Researcher: The target is Cas2, a CRISPR-associated endoribonuclease from Alphaproteobacteria.
Target sequence: MWIFVMFDLPVDTKAHAREATKFREFLLDQGFEKSQFSVYARFCNGKEQFETYMRRIEANLPQRGDIHVLSFTDRQYENIVRFSGQRKRRPKKNPDQLALF
Starting binder sequence: SEIEKAYITAALLVYALEQNPYVTEEELEEARRSAERFVEAAEKVREPNSPEFREAQRLFSEFVKLVMRILREAEERKRAAQ

Computed backbone of the complex, before any changes:
Amino acid sequence: MWIFVMFDLPVDTKAHAREATKFREFLLDQGFEKSQFSVYARFCNGKEQFETYMRRIEANLPQRGDIHVLSFTDRQYENIVRFSGQRKRRPKKNPDQLALF
Amino acid sequence: SEIEKAYITAALLVYALEQNPYVTEEELEEARRSAERFVEAAEKVREPNSPEFREAQRLFSEFVKLVMRILREAEERKRAAQ
Repeated sequence: MWIFVMFDLPVDTKAHAREATKFREFLLDQGFEKSQFSVYARFCNGKEQFETYMRRIEANLPQRGDIHVLSFTDRQYENIVRFSGQRKRRPKKNPDQLALF
Repeated sequence: SEIEKAYITAALLVYALEQNPYVTEEELEEARRSAERFVEAAEKVREPNSPEFREAQRLFSEFVKLVMRILREAEERKRAAQ
């Protein structure tokens, strides 16, 4: 099971920037992998571990900003990865031939 | 690579919108078009920290913000229907 965390946090003041940094550091401390594209992801072994991470995220939410958490089953994730790999293996002639979107 | 992770993430986010009964077809098409703009820019990237890479990052950020707005509006519709 995969957890994805997306957020848009204000950084217009020192206090907001500090809160945003604290939340990002919290996610890293919980073993989320940061990408340069502002999305954090982590693998979970099952529903109990997923619910544990959800409770920790809820307890550490910043006061301001938009935060969305999504989960995917291993099958959902692997299907997307497999289709993405198929797209990379084919010469790019028509993006519509491999319908990822 | 970061670009590859972003491709997978974009596909997963569009899939999440497709599975949500409170996301409209218009919103889904908006998200698909935004994802396609990211993909087109990402395919031009040859080096990290290039102008092409920064453009891909900008377009991905716009896509993620659009997805978050769509999900928020879908949740509002779900609550109103309950």
Everything here is computed, not measured: the structures are predicted, and the effect of each mutation is inferred from how favourably a structure prediction model rates the interface. The first design changes helix 3 of the binder, phenylalanine 60 to leucine. What happens?

Modeller: This mutation is expected to leave affinity about unchanged, so the starting sequence stays as the working design. The binder's Phe60 lies against the target's Phe37 and Val39. Leu60 rests on the target's Gln36 instead. Elsewhere, the binder's Thr9 gains a hydrogen bond to the target's Ser35, while its Ala6 loses Phe37. Leucine is smaller but still greasy, which may be enough at this spot.

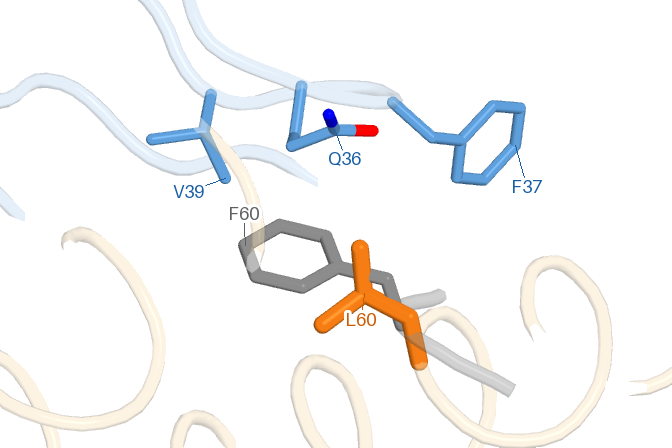
Phenylalanine 60 to leucine, with the old side chain in gray, the new one in orange and the target's Gln36, Phe37 and Val39 in blue. These views use one predicted model apiece and draw its polar contacts as dashes; only those that persist from model to model count as bonds in the text.

Researcher: The next design carries two mutations: isoleucine 8 to methionine in helix 1 and valine 64 to isoleucine in helix 3. How does the pair do?

Modeller: Together they are expected to reduce affinity greatly, and neither is kept. The contacts at the two sites give little warning. Met8 still touches the target's Tyr77 and Val81, as Ile8 does, and Ile64 moves from the target's Met6 to its Val39. The losses are elsewhere: the binder's Ala11 leaves Ile80, and its Val14 and Arg32 both leave Phe101. The design can't say which mutation is responsible.

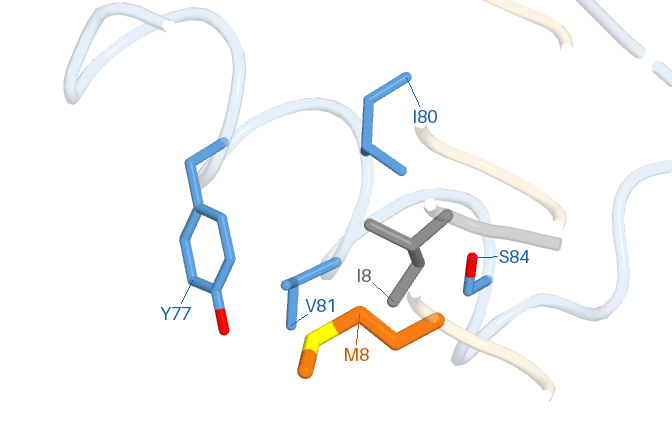
Isoleucine 8 to methionine, beside the target's Tyr77, Ile80, Val81 and Ser84.

Researcher: Leucine 12 to phenylalanine comes next, also in helix 1. Does a ring fit there?

Modeller: Affinity is expected to fall greatly, so Leu12 stays. In the working design Leu12 sits among four target residues, Phe4, Phe72, Tyr77 and Ile80. With Phe12 the model no longer settles on a trustworthy complex, so there are no new contacts to read. A plausible reason is size: the pocket already holds three aromatic rings and may have no room for a fourth.

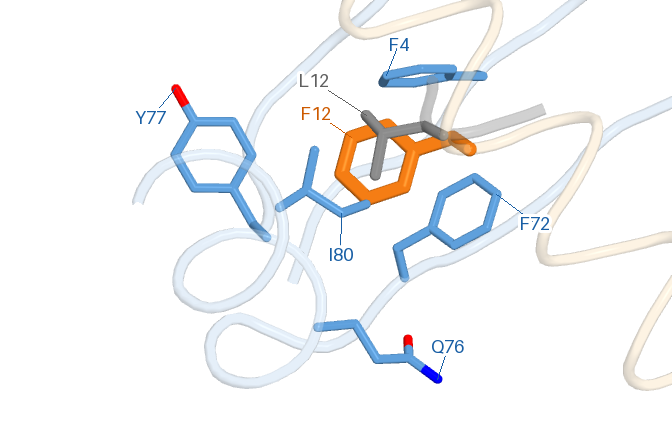
Leucine 12 to phenylalanine, with the target's Phe4, Phe72, Gln76, Tyr77 and Ile80.

Researcher: What about a small step up in size, alanine 16 to valine, one turn further along helix 1?

Modeller: That is expected to reduce affinity, and the working design is unchanged. Ala16 touches the target's Phe72, and Val16 touches both Phe72 and Leu70. The gain is local, though. The binder's Tyr15 loses Phe72 and its Leu71 loses Leu70, so the bulkier side chain may be taking space its neighbours were using.

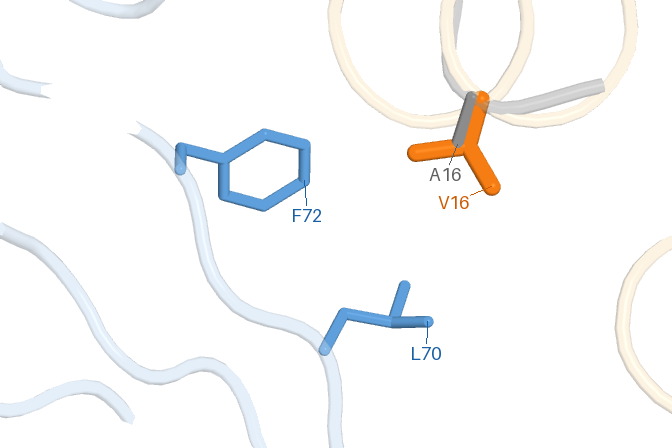
Alanine 16 to valine, with the target's Leu70 and Phe72.

Researcher: Back to position 8, this time isoleucine to tryptophan. What does the larger side chain do?

Modeller: It is expected to reduce affinity greatly, so Ile8 remains. Trp8 keeps the target's Val81 but gives up Tyr77, reaching Ser84 and Pro91 instead. Once more the binder's Ala11 loses Ile80, and Val14 and Arg32 lose Phe101. Tryptophan is probably too large to take isoleucine's place without disturbing the surrounding contacts.

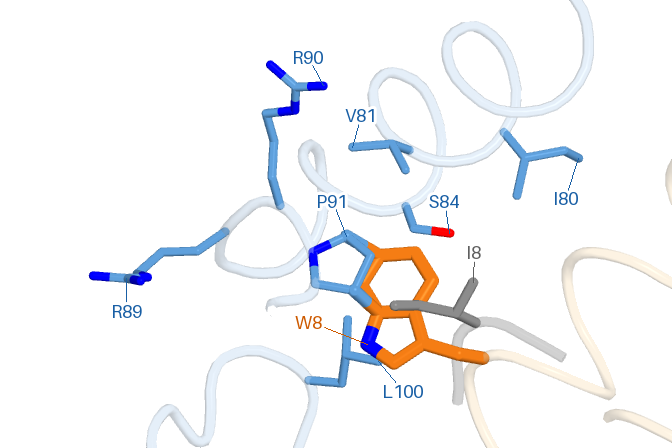
Isoleucine 8 to tryptophan, with the target's Ile80, Val81, Ser84, Arg89, Arg90, Pro91 and Leu100.

Researcher: Threonine 9 to leucine trades a polar side chain for a greasy one, next door in helix 1. Is that a good exchange?

Modeller: No; the mutation is expected to reduce affinity, and Thr9 stays. Leu9 touches the same two target residues as Thr9, Phe4 and Val39. What goes missing is at the other side of the interface, where the binder's Val14, Arg32 and Ala35 all lose the target's Phe101. The contacts don't show how a change at position 9 leads to that.

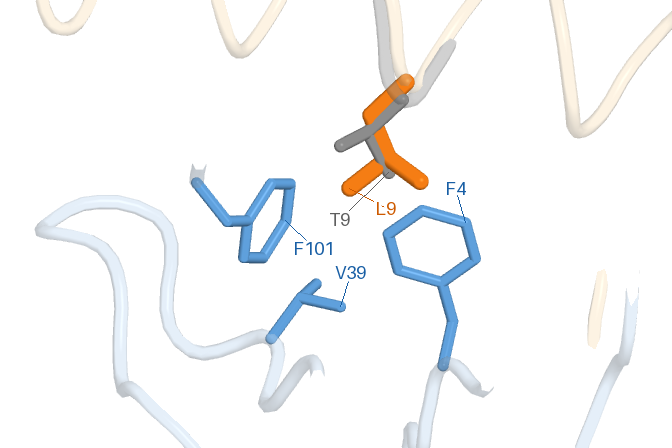
Threonine 9 to leucine, with the target's Phe4, Val39 and Phe101.

Researcher: Now isoleucine 8 to arginine, which puts a positive charge at that position. What is the result?

Modeller: Affinity is expected to drop, so the isoleucine is kept again. Arg8 holds on to the target's Val81 but loses Tyr77. Thr9 picks up a hydrogen bond to the target's Ser35, yet the binder's Ala6 and Phe53 both lose Phe37, and Ala11 loses Ile80. A likely reason is that a charged side chain gains little from a greasy surface.

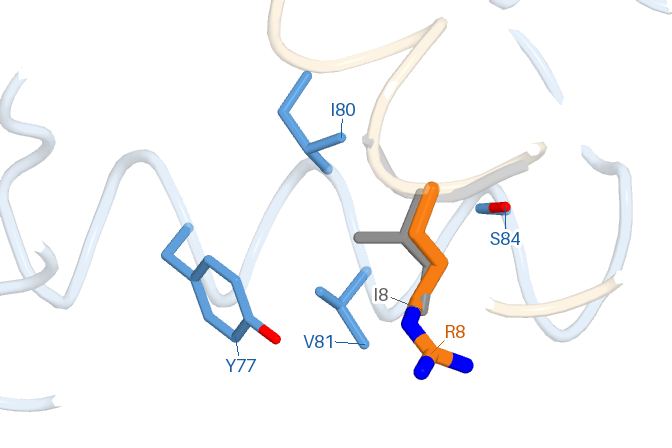
Isoleucine 8 to arginine, with the target's Tyr77, Ile80, Val81 and Ser84.

Researcher: Another double: lysine 5 to arginine in helix 1, with phenylalanine 60 to alanine in helix 3. Where does that land?

Modeller: The two together are expected to leave affinity roughly where it is, and the working design doesn't change. Lys5 only brushes the target's Glu33, whereas Arg5 rests on Ser35. Ala60 gives up Phe37 and Val39 and merely grazes Gln36. The binder's Ser61 gains Phe37, while Val14 and Arg32 lose Phe101. Arg5 may be making up for the lost ring, or the ring may matter little; the pair can't separate the two.

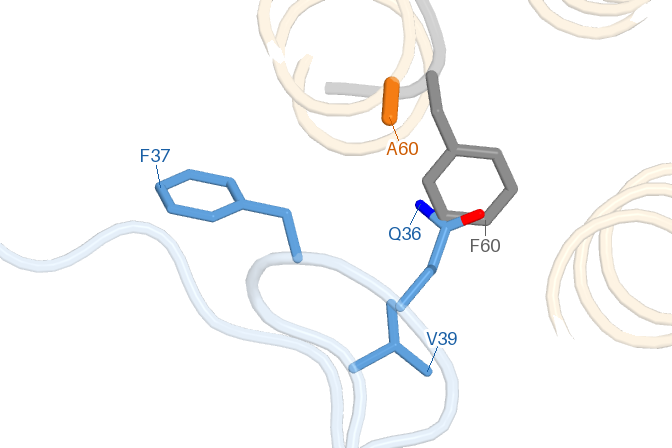
Phenylalanine 60 to alanine, with the target's Gln36, Phe37 and Val39.

Researcher: The next design reverses a charge near the end of helix 3, arginine 72 to glutamate. How does the target take it?

Modeller: Poorly: the mutation is expected to reduce affinity, and Arg72 stays. Arg72 forms a salt bridge with the target's Asp66. Glu72 places a second negative charge close to that aspartate, so an attraction probably becomes a repulsion. The binder's Thr9 does gain a hydrogen bond to Ser35, but that doesn't rescue the design.

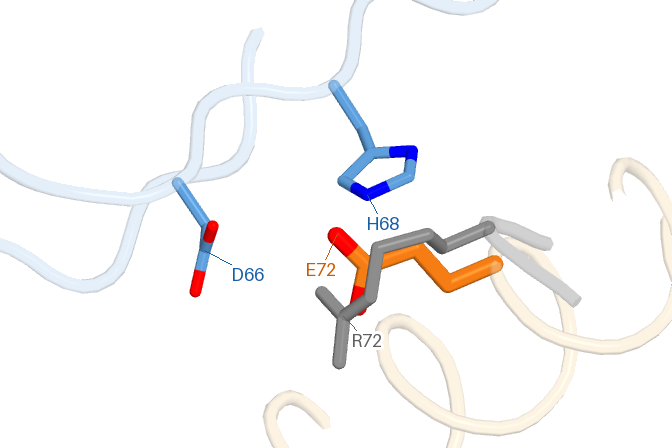
Arginine 72 to glutamate, with the target's Asp66 and His68.

Researcher: Tyrosine 7 to lysine, in helix 1. Does losing that ring matter?

Modeller: Hardly, since affinity is expected to stay about the same. The working design keeps its tyrosine. Tyr7 lies against the target's Arg87, and Lys7 has no lasting contact with the target at all. That suggests the single contact with Arg87 contributes little in this pose, although the binder's Arg32 also loses Phe101.

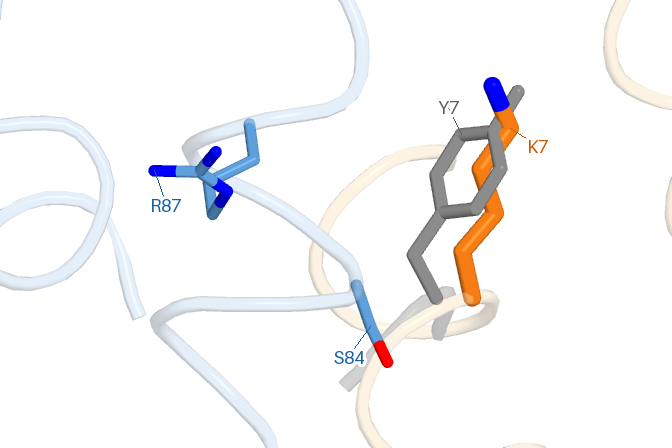
Tyrosine 7 to lysine, with the target's Ser84 and Arg87.

Researcher: And tyrosine 7 to histidine, which keeps a ring but a smaller one?

Modeller: This too is expected to make almost no difference to affinity, and it isn't carried forward. His7 drops Arg87 and just grazes the target's Ser84. The binder's Val14, Arg32 and Ala35 lose Phe101 as well, so the contacts alone would suggest a worse result than the one predicted.

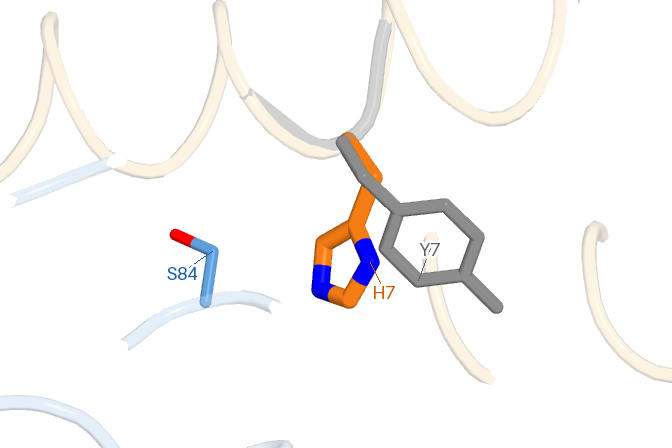
Tyrosine 7 to histidine, with the old binder laid onto the new pose and the target's Ser84 drawn.

Researcher: Helix 2 hasn't been touched yet. What does phenylalanine 38 to histidine do?

Modeller: It is expected to enhance affinity, so His38 joins the working design. Phe38 only skims the target's Phe37, and His38 has no steady contact with the target. The visible gain is at the binder's Tyr7, which now also meets Ser84, Leu100 and Phe101. In exchange, Ala6, Phe53 and Gln57 lose Phe37. The contacts don't reveal how position 38 brings this about.

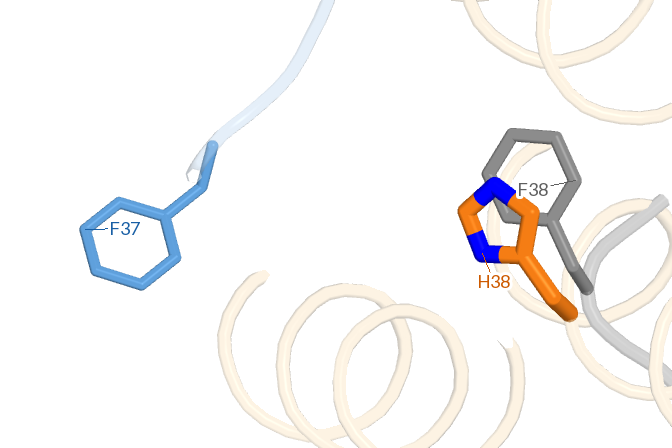
Phenylalanine 38 to histidine, with the target's Phe37.

Researcher: With His38 in place, consider serine 1 to asparagine, in the loop at the very start of the chain.

Modeller: Affinity is expected to remain about level, and Ser1 stays. The serine has no steady contact with the target, and Asn1 does no more than brush Lys88. A residue this far out on the edge seems to have little to offer either way.

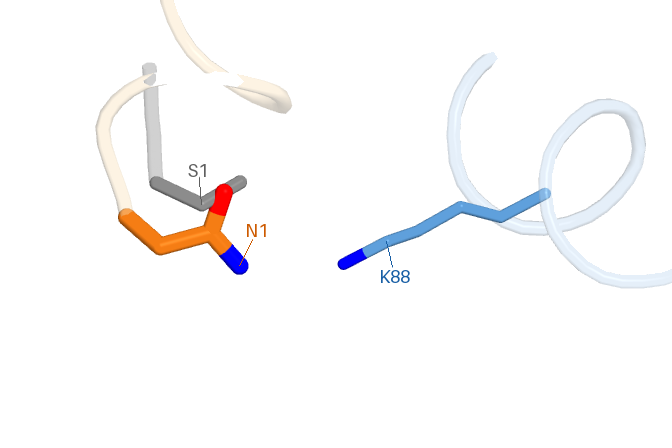
Serine 1 to asparagine, with the target's Lys88.

Researcher: Next, leucine 12 to tyrosine together with phenylalanine 60 to leucine. Does tyrosine manage at position 12?

Modeller: The pair is expected to reduce affinity greatly, and both mutations are dropped. Leu12 sits among the target's Phe4, Phe72, Tyr77 and Ile80, and Phe60 lies on Gln36 and Val39. With both changed, the model finds no complex it trusts. Leucine at 60 made little difference on its own in the starting design, so suspicion falls on the bulky Tyr12, though this design doesn't prove it.

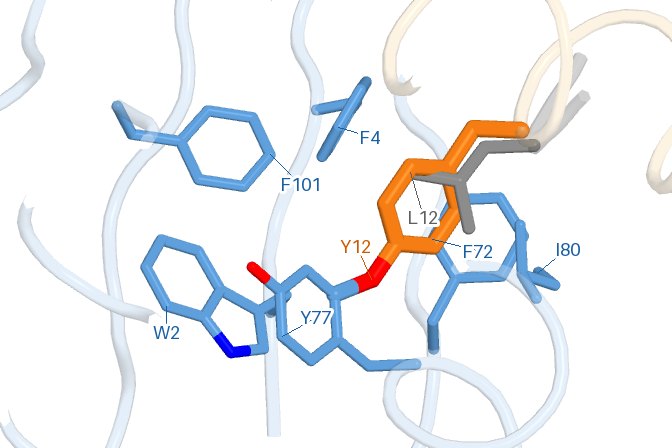
Leucine 12 to tyrosine, with the target's Trp2, Phe4, Phe72, Tyr77, Ile80 and Phe101.

Researcher: Another pair: valine 14 to isoleucine in helix 1 and valine 64 to glutamine in helix 3. One adds a little grease, the other a polar group.

Modeller: Together they are expected to enhance affinity, and both enter the working design. Ile14 stays on the target's Phe101, just as Val14 does. Val64 only grazes Met6, Phe7, Ser38 and Val39, whereas Gln64 settles on Met6 and its side chain hydrogen-bonds to the backbone of Phe7. The binder's Val67 loses Met6. The new hydrogen bond is a likely contributor, but the two mutations aren't tested apart.

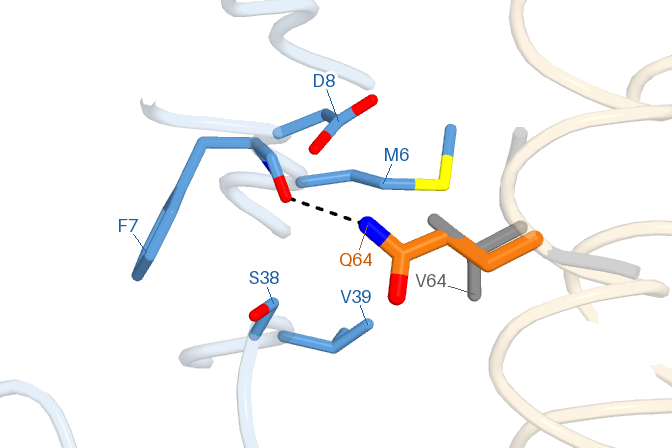
Valine 64 to glutamine, with the target's Met6, Phe7, Asp8, Ser38 and Val39.

Researcher: Now alanine 11 to glutamine with tyrosine 15 to leucine, both in helix 1. What do they do to the working design?

Modeller: As a pair they are expected to leave affinity much as it was, so neither is adopted. Gln11 keeps the target's Ile80 and Phe101 but loses Leu100. Leu15 keeps Phe72 and Gln76 and adds Ile80, but gives up tyrosine's hydrogen bond to Gln76. The binder's Gln19 gains a hydrogen bond to that same Gln76, while its Glu4 loses a salt bridge with Lys88. Gains and losses seem to offset each other.

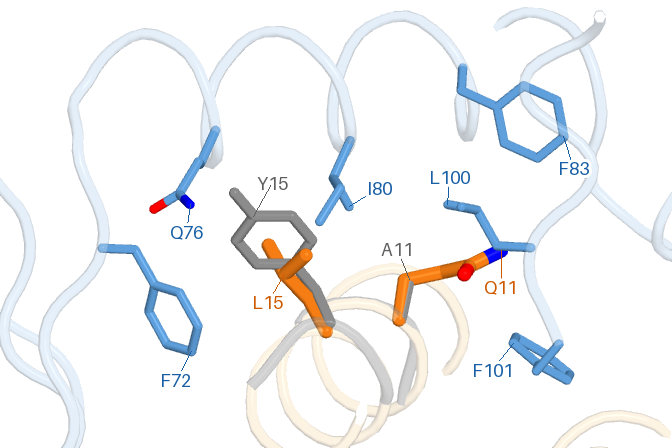
Alanine 11 to glutamine and tyrosine 15 to leucine, with the target's Phe72, Gln76, Ile80, Phe83, Leu100 and Phe101.

Researcher: And two arginines at once, leucine 13 to arginine in helix 1 and glutamine 64 to arginine in helix 3?

Modeller: Affinity is expected to fall greatly, and the working design keeps Leu13 and Gln64. Both of those residues lie on the target's Met6, and Gln64 also hydrogen-bonds to the backbone of Phe7. With the arginines, no reliable complex is predicted. Two positive charges facing the same greasy methionine are a probable cause, but the share of each is unknown.

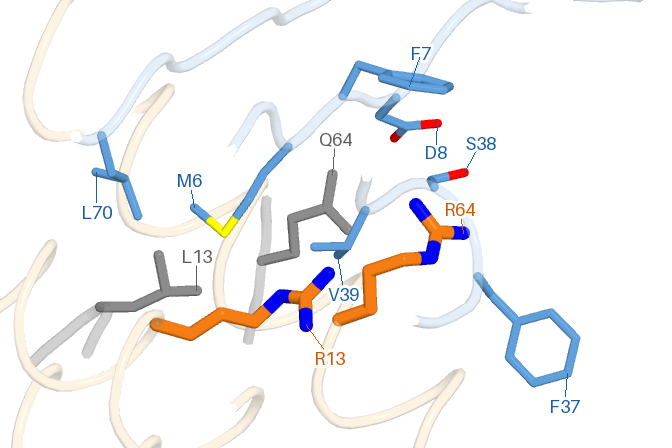
Leucine 13 to arginine and glutamine 64 to arginine, with the target's Met6, Phe7, Asp8, Phe37, Ser38, Val39 and Leu70.

Researcher: Where does that leave the working design?

Modeller: It is the best of all the designs, carrying phenylalanine 38 to histidine, valine 14 to isoleucine and valine 64 to glutamine. Compared with the start, it is expected to enhance affinity greatly, and its predicted interface is a confident one.
Final binder sequence: SEIEKAYITAALLIYALEQNPYVTEEELEEARRSAERHVEAAEKVREPNSPEFREAQRLFSEFQKLVMRILREAEERKRAAQ

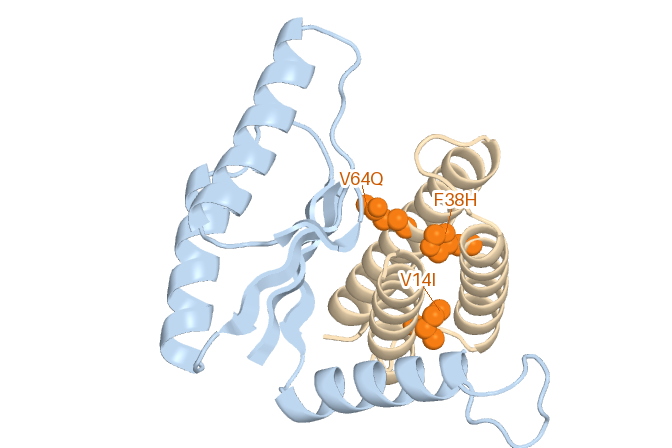
The whole final complex, with the target in pale blue, the binder in pale orange and the side chains that differ from the start as orange spheres.

Researcher: So what does this target want from a binder?

Modeller: The predictions favor a greasy helix 1 of carefully limited size. Leucine suits position 12, among the target's Phe4, Phe72, Tyr77 and Ile80; both designs with a larger ring there fail badly, one of them alongside a second mutation. Isoleucine suits position 8, where arginine and tryptophan each do worse, as does methionine in a pair. Position 16 favors small alanine over valine, and position 9 favors threonine over leucine.

Around the target's Phe101, the final binder gathers Tyr7, Ala10, Ala11, Ile14, Arg32, Ala35 and Val39, mostly greasy side chains. On helix 3, glutamine at 64 looks useful beside Met6 and Phe7, though it arrives together with Ile14. Arginine at 13 and 64 together is best avoided. So is a negative charge at 72, near the target's Asp66, even though Arg72's salt bridge isn't among the final contacts.

Other positions are more forgiving. Position 60 accepts leucine, and alanine when Arg5 comes with it. Position 7 tolerates lysine or histidine in the starting design, but those swaps aren't tried after Tyr7 gains its extra contacts. Position 38 shows that a residue with almost no contact of its own can still matter in the predictions, for reasons the contacts leave open.